The target is a three-helix bundle dimerization domain-containing protein from an unclassified Rathayibacter.

Target sequence: MPDDVNLDQIVSEVSARLRTRFPDRPAAEVESAVQAELDALAGRPVQDYLSVLTERAAKSRLKKSHPDA

Starting antibody Fv, numbered sequentially along each chain: VH: EVKLLESGGGLVQPGGSLKLSCAASGFLFHLHDMNWVRQAPGKGLEWIGEIKGDGSTINYTPSLKDKFIISRDNAKNTLYLQMIKVRSEDTALYYCVRSRGGLKIFLSWGQGTLVTVSA VL: QAVVTQESALTTSPGETVTLTCRSSTGAVTTSHYANWVQEKPDHLFTGLIGGTSNRIPGVPARFSGSLIGDKAALTITGAQTEDEAIYFCALYYNNYWVFGGGTKLTVL

Here is the predicted structure of the unmutated complex.
């Protein structure tokens, strides 16, 4: 698995970018989505482009889930 | 450098209570599930429970439910274990363990803090 | 409640391949049990090795690998070294709680 400190950095950076795109979502919800998608990818054999793939997957997840009613 | 440092262990009488702490540094604490694991003298490991990174969910070994309360303070990077009405069988080293919940991997272990329950 | 069983002790020699196993009382161990392997050295020094069946934790030597073999989780040490003499615990996940095995004492002579 990738270096755990690098994974935390990816979560922080991707979350910061996605918070500007989803300003109506709680910051913790955006961060949880990013972490979930990163962890799913980090457990796979291919590790290239983790930040870009995580951002794409997390963005898709947040679009599919509507803001809390 | 990841560091986990348990404290608060010591001698306690049966029926007493004790609150253990684990100071964490070197990682983004709120992103990690945290666990308590214990080892009685001459025995193996027993998982006590976990608390999710955001504090939303706390799970315990079923047989240990009601003996312990796990909590965390993400502003202080600290994990806690409240021990309730301790018995002699609770004598053990208590370890703070960091996990990455989405991967279910126990990444880092603290050095442990010794709790001795003696009349 | 589930019981996780490991060999009590195994002996190997430097350079040999040794496999430790981890069995569940509930049936076959699967990837949904997320097997973890942890090394204990004196005095009570615990180091994570493997989690999620086969994911090697950063910094762990490549000679350690995790897998499923038959109905059990397995830790394989390919080319054991004298410093690998230790107690090895496995842990299995049962939906919302973990159970550790009793530990395997590995002797390297």
């Amino acid at each position: 698995m990738p270096d755990d400190v690098n994974l935390d950095q990816i979560v922080s950076e991707v979350s910061a970018r996605l918070r500007t795109r989803f300003p109506d979502r709680p910051a913790a919800e955006v961060e949880s989505a990013v972490q979930a998608e990163l962890d799913a990818l980090a457990g796979r054999p291919v590790q290239d482009y983790l930040s870009v793939l995580t951002e794409r997957a997390a963005k898709s997840r947040l679009k599919k889930s509507h803001p809390d009613a | 450098e990841v560091k986990l440092l348990e404290s608060g262990g010591g001698l306690v009488q049966p029926g007493g209570s004790l609150k253990l702490s684990c100071a964490a540094s070197g990682f983004l604490f709120h992103l990690h599930d945290m666990n308590w694991v214990r080892q009685a003298p001459g025995k193996g490991l027993e998982w006590i429970g976990e608390i999710k990174g955001d504090g939303s969910t706390i799970n315990y070994t079923p047989s240990l439910k009601d003996k312990f309360i796990i909590s965390r303070d993400n502003a202080k990077n600290t994990l806690y274990l409240q021990m309730i009405k301790v018995r002699s069988e609770d004598t053990a080293l208590y370890y703070c363990v960091r996990s990455r919940g989405g991967l279910k991997i126990f990444l880092s272990w603290g050095q442990g803090t010794l709790v001795t329950v003696s009349a | 409640q589930a019981v996780v069983t490991q060999e009590s002790a195994l002996t190997t020699s430097p350079g040999e391949t040794v496999t430790l196993t981890c069995r569940s009382s509930t049936g076959a161990v699967t990837t949904s049990h997320y097997a973890n392997w942890v090394q204990e050295k004196p005095d009570h020094l615990f180091t994570g090795l493997i989690g999620g069946t086969s994911n090697r934790i950063p910094g762990v030597p490549a000679r350690f690998s995790g897998s499923l073999i038959g109905d059990k989780a397995a830790l394989t040490i390919t080319g054991a070294q004298t410093e690998d003499e230790a107690i090895y615990f496995c842990a299995l996940y049962y939906n919302n709680y973990w159970v550790f095995g009793g530990g395997t004492k590995l002797t390297v002579l």

All structures and binding effects here are computed predictions, not laboratory measurements.

## Round 1: heavy Gly102

Heavy Gly102, in CDR-H3, only grazes target Asp39, so what does p.Gly102Pro do? It is predicted to weaken binding, and the starting design remains the incumbent. No reliable pose emerges, but the loop may need glycine's flexibility or small size.

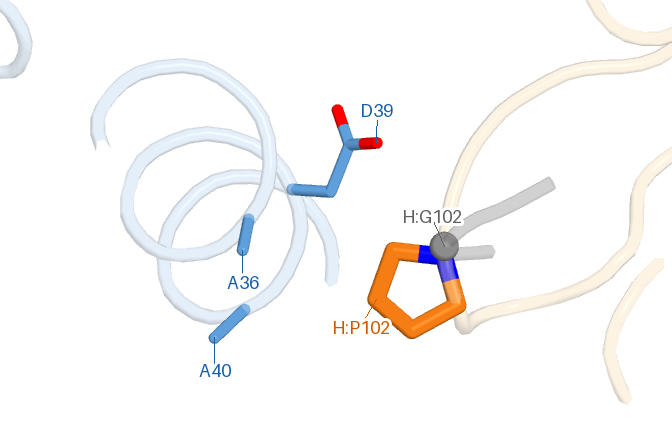
Heavy p.Gly102Pro overlaid on the incumbent's pose, with the old residue gray, the new one orange and target Ala36, Asp39 and Ala40 blue. Only one of the repeated predictions is pictured each time, with dashes for its possible hydrogen bonds; the text counts only contacts that most of the models share.

## Round 2: heavy Leu103

Next door, heavy Leu103 rests against target Asp39; how does p.Leu103Gln fare? The replacement is predicted to be deleterious and is dropped. Glutamine cannot be placed with confidence, though the result suggests that nonpolar packing matters even beside an acid.

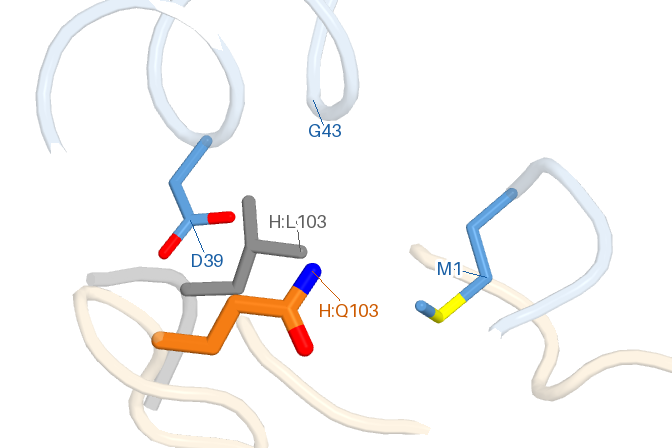
Heavy p.Leu103Gln overlaid on the incumbent's pose, near target Met1, Asp39 and Gly43.

## Round 3: heavy Arg98

What happens when p.Arg98Lys alters a CDR-H3 residue that forms a salt bridge with target Asp4? The variant is predicted to bind more tightly and becomes the incumbent. Lysine keeps the bridge, while heavy His32 gains a hydrogen bond to target Asp4 and packing against target Asp8. The smaller charged group may leave histidine room to approach.

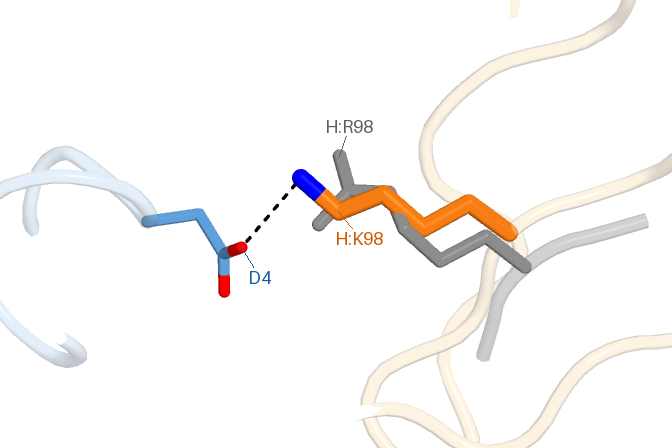
Heavy p.Arg98Lys with target Asp4.

## Round 4: heavy Gly102

Given heavy Gly102's marginal contact with target Asp39, what comes of adding a ring through p.Gly102Tyr? Predicted binding weakens, so glycine stays. Tyrosine hydrogen-bonds to target Ser32 and lies against Gln35, Ala36 and Asp39, and heavy Arg100 gains a bond to target Asp4's backbone. These gains do not explain the result; losing glycine may again cost the loop its preferred shape.

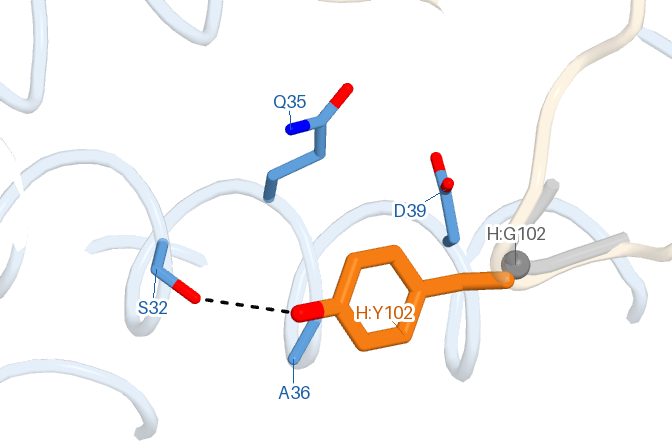
Heavy p.Gly102Tyr with target Ser32, Gln35, Ala36 and Asp39.

## Round 5: heavy Leu31 and Gly102

Heavy Leu31, in CDR-H1, nestles among target Asp8, Val11, Glu31 and Gln35, its backbone bonding to the last, while heavy Gly102 skims target Asp39. How does p.Leu31Trp + p.Gly102Lys compare? The pair is predicted to be strongly deleterious and is discarded. There is no dependable pose; added bulk at either site could be responsible.

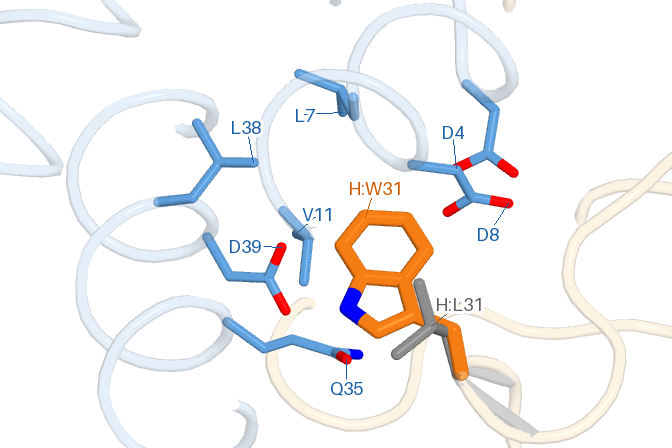
Heavy p.Leu31Trp overlaid on the incumbent's pose, near target Asp8, Val11 and Gln35.

## Round 6: heavy Arg100

In CDR-H3, heavy Arg100 forms salt bridges with target Asp4, Asp8 and Asp39 and leans on Leu7. What follows from p.Arg100Lys? This variant is predicted to bind far more weakly, so arginine stays. Its pose is uncertain, but lysine's single amino group probably cannot span three acids as arginine's broad guanidinium does.

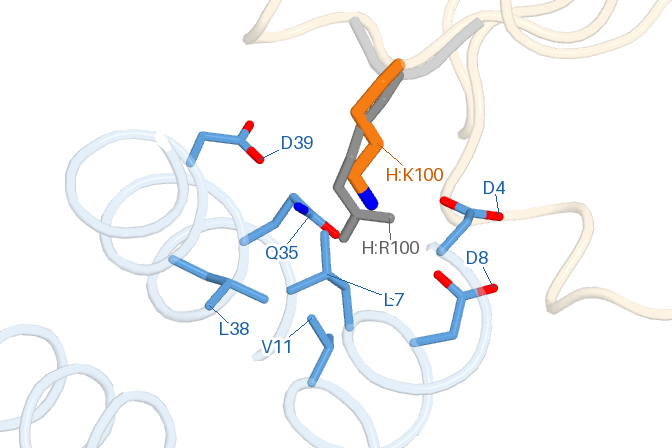
Heavy p.Arg100Lys with target Asp4, Leu7, Asp8 and Asp39.

## Round 7: heavy His30 and Arg100

What about heavy p.His30Val + p.Arg100Ala, which changes both a CDR-H1 histidine hydrogen-bonded to target Glu31 and that same bridging arginine? It is predicted to weaken binding greatly and is rejected. No trustworthy pose results. Neither new side chain can bond to an acid, and round 6 suggests that losing arginine could suffice.

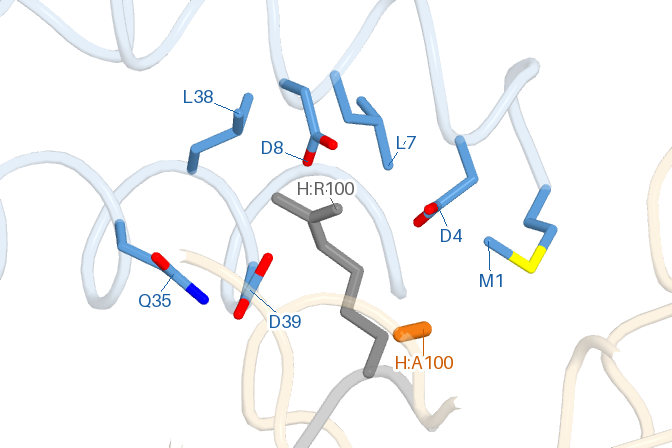
Heavy p.Arg100Ala overlaid on the incumbent's pose, near target Asp4, Asp8 and Asp39.

## Round 8: heavy His30 and Leu107

With heavy His30 bonded to target Glu31, and heavy Leu107 of CDR-H3 against target Met1 and Asp4, what does p.His30Met + p.Leu107Ala bring? Much weaker binding is predicted, and the incumbent holds. The complex cannot be modelled reliably, so a lost hydrogen bond, reduced packing or both may be to blame.

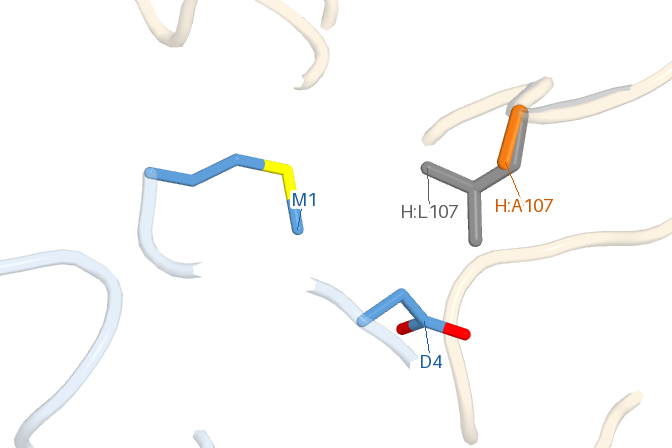
Heavy p.Leu107Ala overlaid on the incumbent's pose, near target Met1 and Asp4.

## Round 9: light Pro58

Light Pro58, in CDR-L2, touches target Met1 and Asp3; what is the effect of p.Pro58Ser? It is predicted to be beneficial and is carried forward. Serine retains only the Asp3 contact, so contacts alone do not explain the gain. A small polar residue may better suit this acidic neighbour.

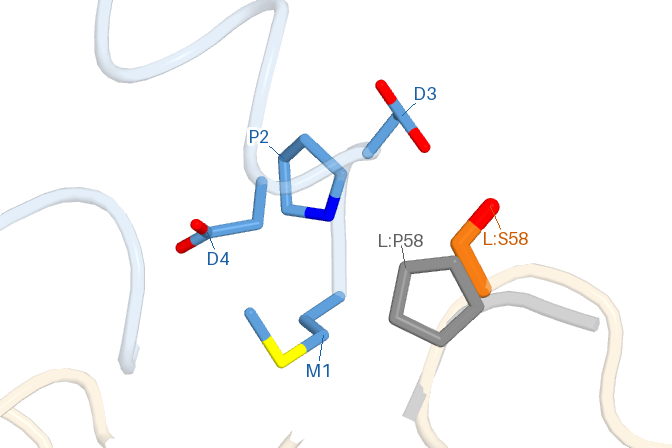
Light p.Pro58Ser with target Met1, Pro2, Asp3 and Asp4.

## Round 10: heavy Ile105 and light Ile57

Target Met1 sits against heavy Ile105 in CDR-H3 and brushes light Ile57 in CDR-L2. Where does heavy p.Ile105Arg + light p.Ile57Leu lead? The variant is predicted to bind more weakly and is set aside. Both new residues make only glancing contacts, and the pose shifts. Despite fresh packing elsewhere, heavy Leu28 and Leu31 lose their hold on target Asp8, a plausible cost that cannot be assigned to either replacement alone.

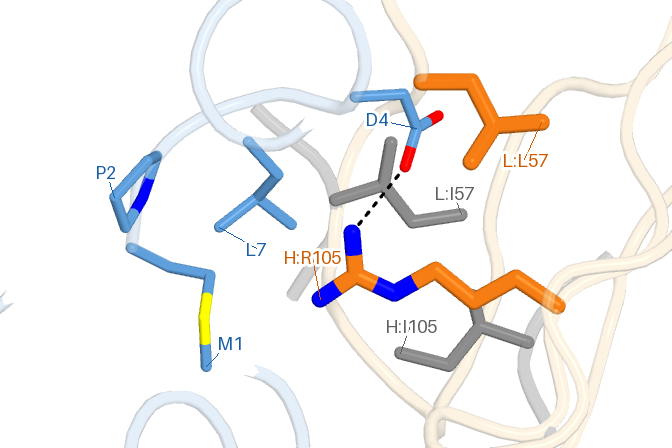
Heavy p.Ile105Arg + light p.Ile57Leu with target Met1, Pro2, Asp4 and Leu7.

## Round 11: heavy Phe27

Heavy Phe27, in CDR-H1, scarcely reaches target Asp8, so how does p.Phe27Tyr perform? It is predicted to be neutral and is not kept. Tyrosine remains just as peripheral, apparently giving its hydroxyl little to do. Heavy Leu28 loses its backbone bond to target Asp8 without evident penalty.

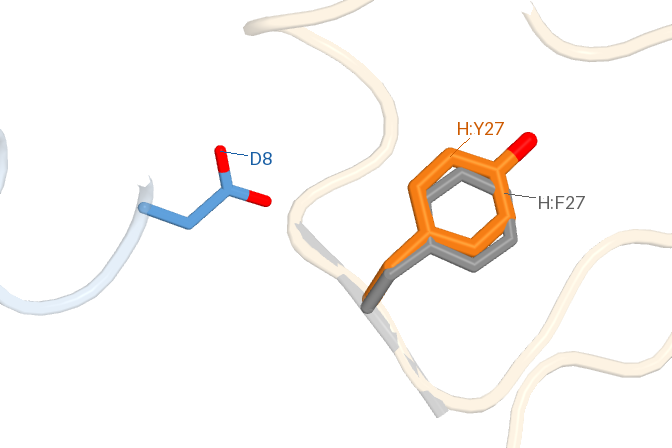
Heavy p.Phe27Tyr with target Asp8.

## Round 12: heavy Ile105

What if heavy p.Ile105Val trims the isoleucine lying against target Met1? This is predicted to strengthen binding, giving a new incumbent. Valine still meets Met1, and heavy His30 gains packing against target Glu31. Perhaps the shorter side chain lets the interface settle more closely.

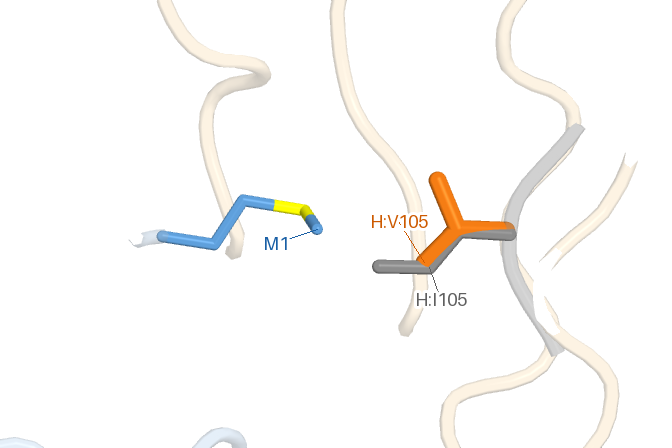
Heavy p.Ile105Val with target Met1.

## Round 13: heavy Leu28

Heavy Leu28, in CDR-H1, holds target Asp8 through packing and a backbone hydrogen bond; what does p.Leu28Ile change? Predicted binding stays about the same, and the incumbent remains. Isoleucine makes both contacts, suggesting that either isomer fits.

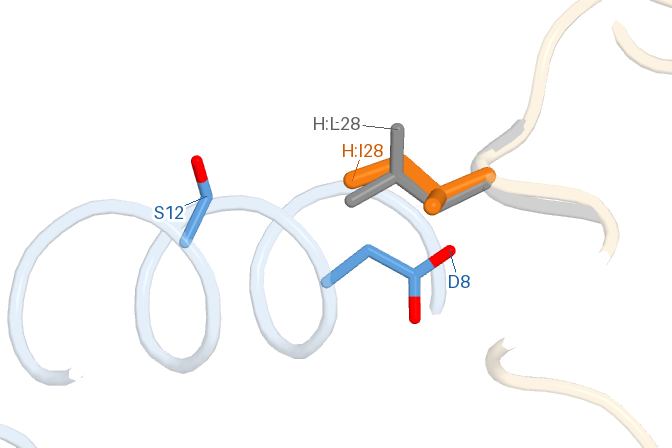
Heavy p.Leu28Ile with target Asp8 and Ser12.

## Round 14: light Arg56

How does light p.Arg56Leu play out at a CDR-L2 position that pairs backbone to backbone with target Met1? The prediction is neutral, and arginine is retained. The hydrogen bond survives, probably because it needs no particular side chain, although heavy His30 loses its packing against target Glu31.

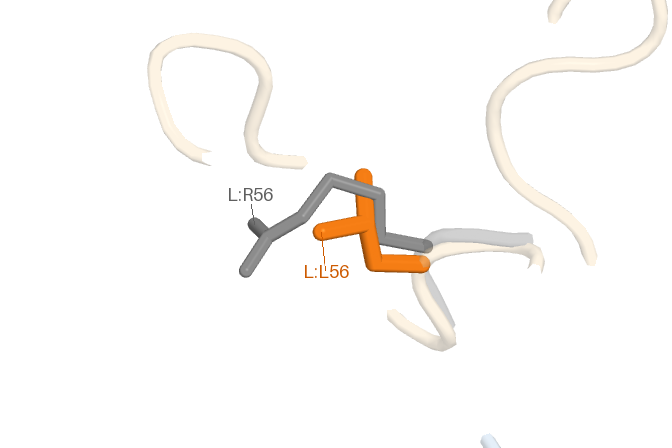
Light p.Arg56Leu, with no target residue near enough to draw.

## Round 15: heavy Leu28 and light Asn55

Heavy Leu28 contacts target Asp8, while light Asn55 in CDR-L2 hardly meets target Gly43. What results from heavy p.Leu28Ile + light p.Asn55Leu? The variant is predicted to bind more tightly, and both replacements enter the incumbent. Isoleucine preserves the old contacts, and leucine now settles against target Gly43, where the absent side chain leaves backbone accessible. Since heavy p.Leu28Ile alone is neutral, the light replacement probably supplies the gain.

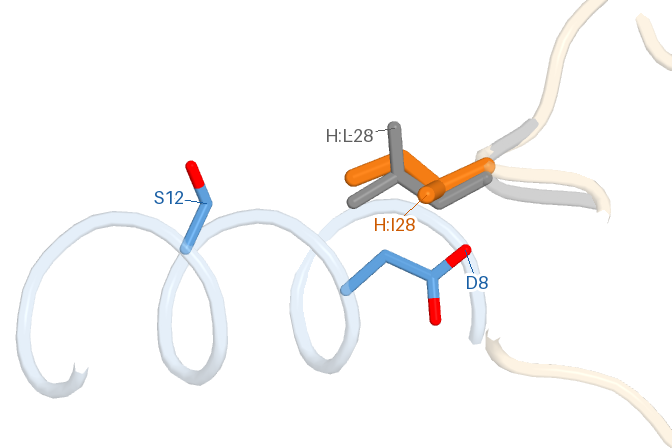
Heavy p.Leu28Ile with target Asp8 and Ser12.

## Round 16: heavy Leu31

What does heavy p.Leu31Tyr do to the fit among target Asp8, Val11, Glu31 and Gln35? It is predicted to be deleterious, so leucine stays. Tyrosine reaches target Ser12 and bonds to its backbone, but stops packing against Gln35 while keeping the hydrogen bond there. This site seems to prefer a compact aliphatic side chain, consistent with round 5.

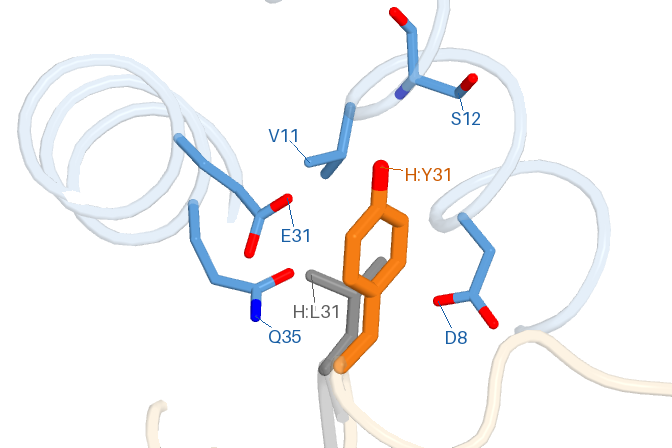
Heavy p.Leu31Tyr with target Asp8, Val11, Ser12, Glu31 and Gln35.

## Round 17: heavy Leu107

Heavy Leu107 abuts target Met1 and Asp4; how does p.Leu107Met compare? It is predicted to weaken binding and is dropped. Methionine keeps both contacts, but heavy His32 loses its bond to target Asp4, and heavy Leu103 parts from target Met1. The longer side chain may unsettle its neighbours.

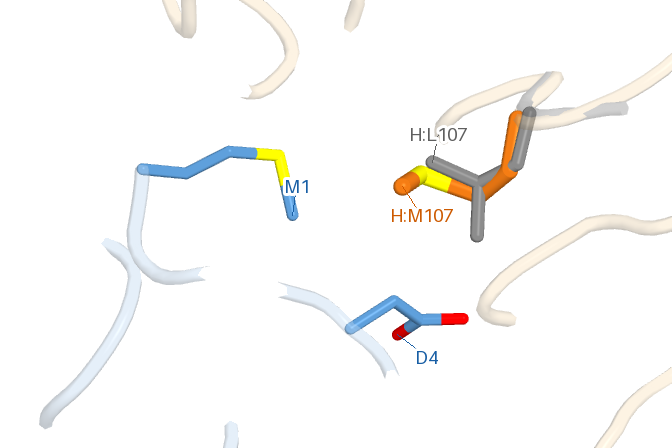
Heavy p.Leu107Met with target Met1 and Asp4.

## Round 18: heavy Ile28 and light Ser58

With heavy Ile28 packed and bonded to target Asp8, and light Ser58 against target Asp3, what follows from heavy p.Ile28Lys + light p.Ser58Pro? The pair is predicted to bind more weakly, leaving the incumbent in place. Lysine touches Asp8 without the backbone bond, and proline regains target Met1. Undoing round 9 probably contributes, but lysine's share is unknown.

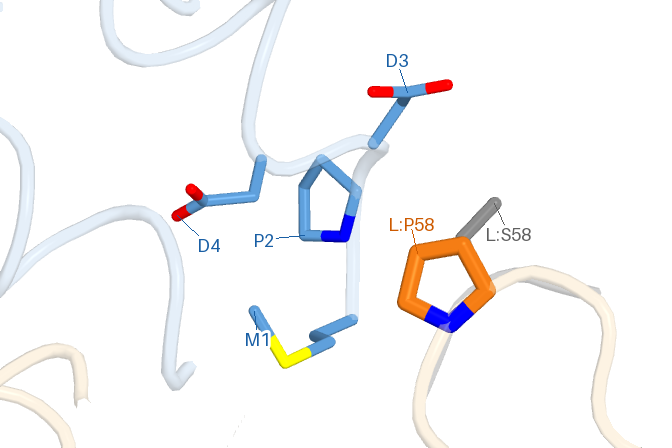
Light p.Ser58Pro with target Met1, Pro2, Asp3 and Asp4.

## The resulting design

The best design overall carries heavy p.Leu28Ile + p.Arg98Lys + p.Ile105Val and light p.Asn55Leu + p.Pro58Ser. It is predicted to bind far more tightly than the start, with moderate confidence in the modelled interface.

Final sequence: VH: EVKLLESGGGLVQPGGSLKLSCAASGFIFHLHDMNWVRQAPGKGLEWIGEIKGDGSTINYTPSLKDKFIISRDNAKNTLYLQMIKVRSEDTALYYCVKSRGGLKVFLSWGQGTLVTVSA VL: QAVVTQESALTTSPGETVTLTCRSSTGAVTTSHYANWVQEKPDHLFTGLIGGTSLRISGVPARFSGSLIGDKAALTITGAQTEDEAIYFCALYYNNYWVFGGGTKLTVL

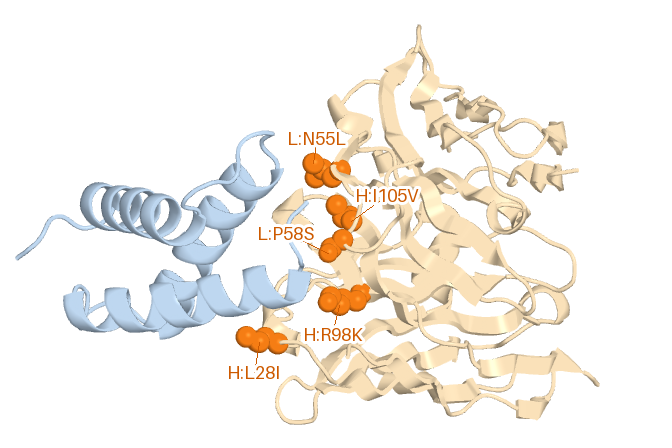
The final complex, with the target pale blue, the binder pale orange and side chains that differ from the start as orange spheres.

The predictions favor a binder that meets this target's acids with well-fitted partners: arginine at heavy 100 for target Asp4, Asp8 and Asp39, and lysine at heavy 98 for Asp4. Heavy His30 and His32 add hydrogen bonds, though neither is tested alone.

Around that core, they favor leucine at heavy 31, 103 and 107, valine at heavy 105, serine at light 58 and probably leucine at light 55. Heavy 28 accepts leucine or isoleucine, and light 56 contributes through its backbone. They disfavor replacing heavy Arg100 or Gly102, putting an aromatic ring at heavy 31, making heavy 103 polar or lengthening heavy 107.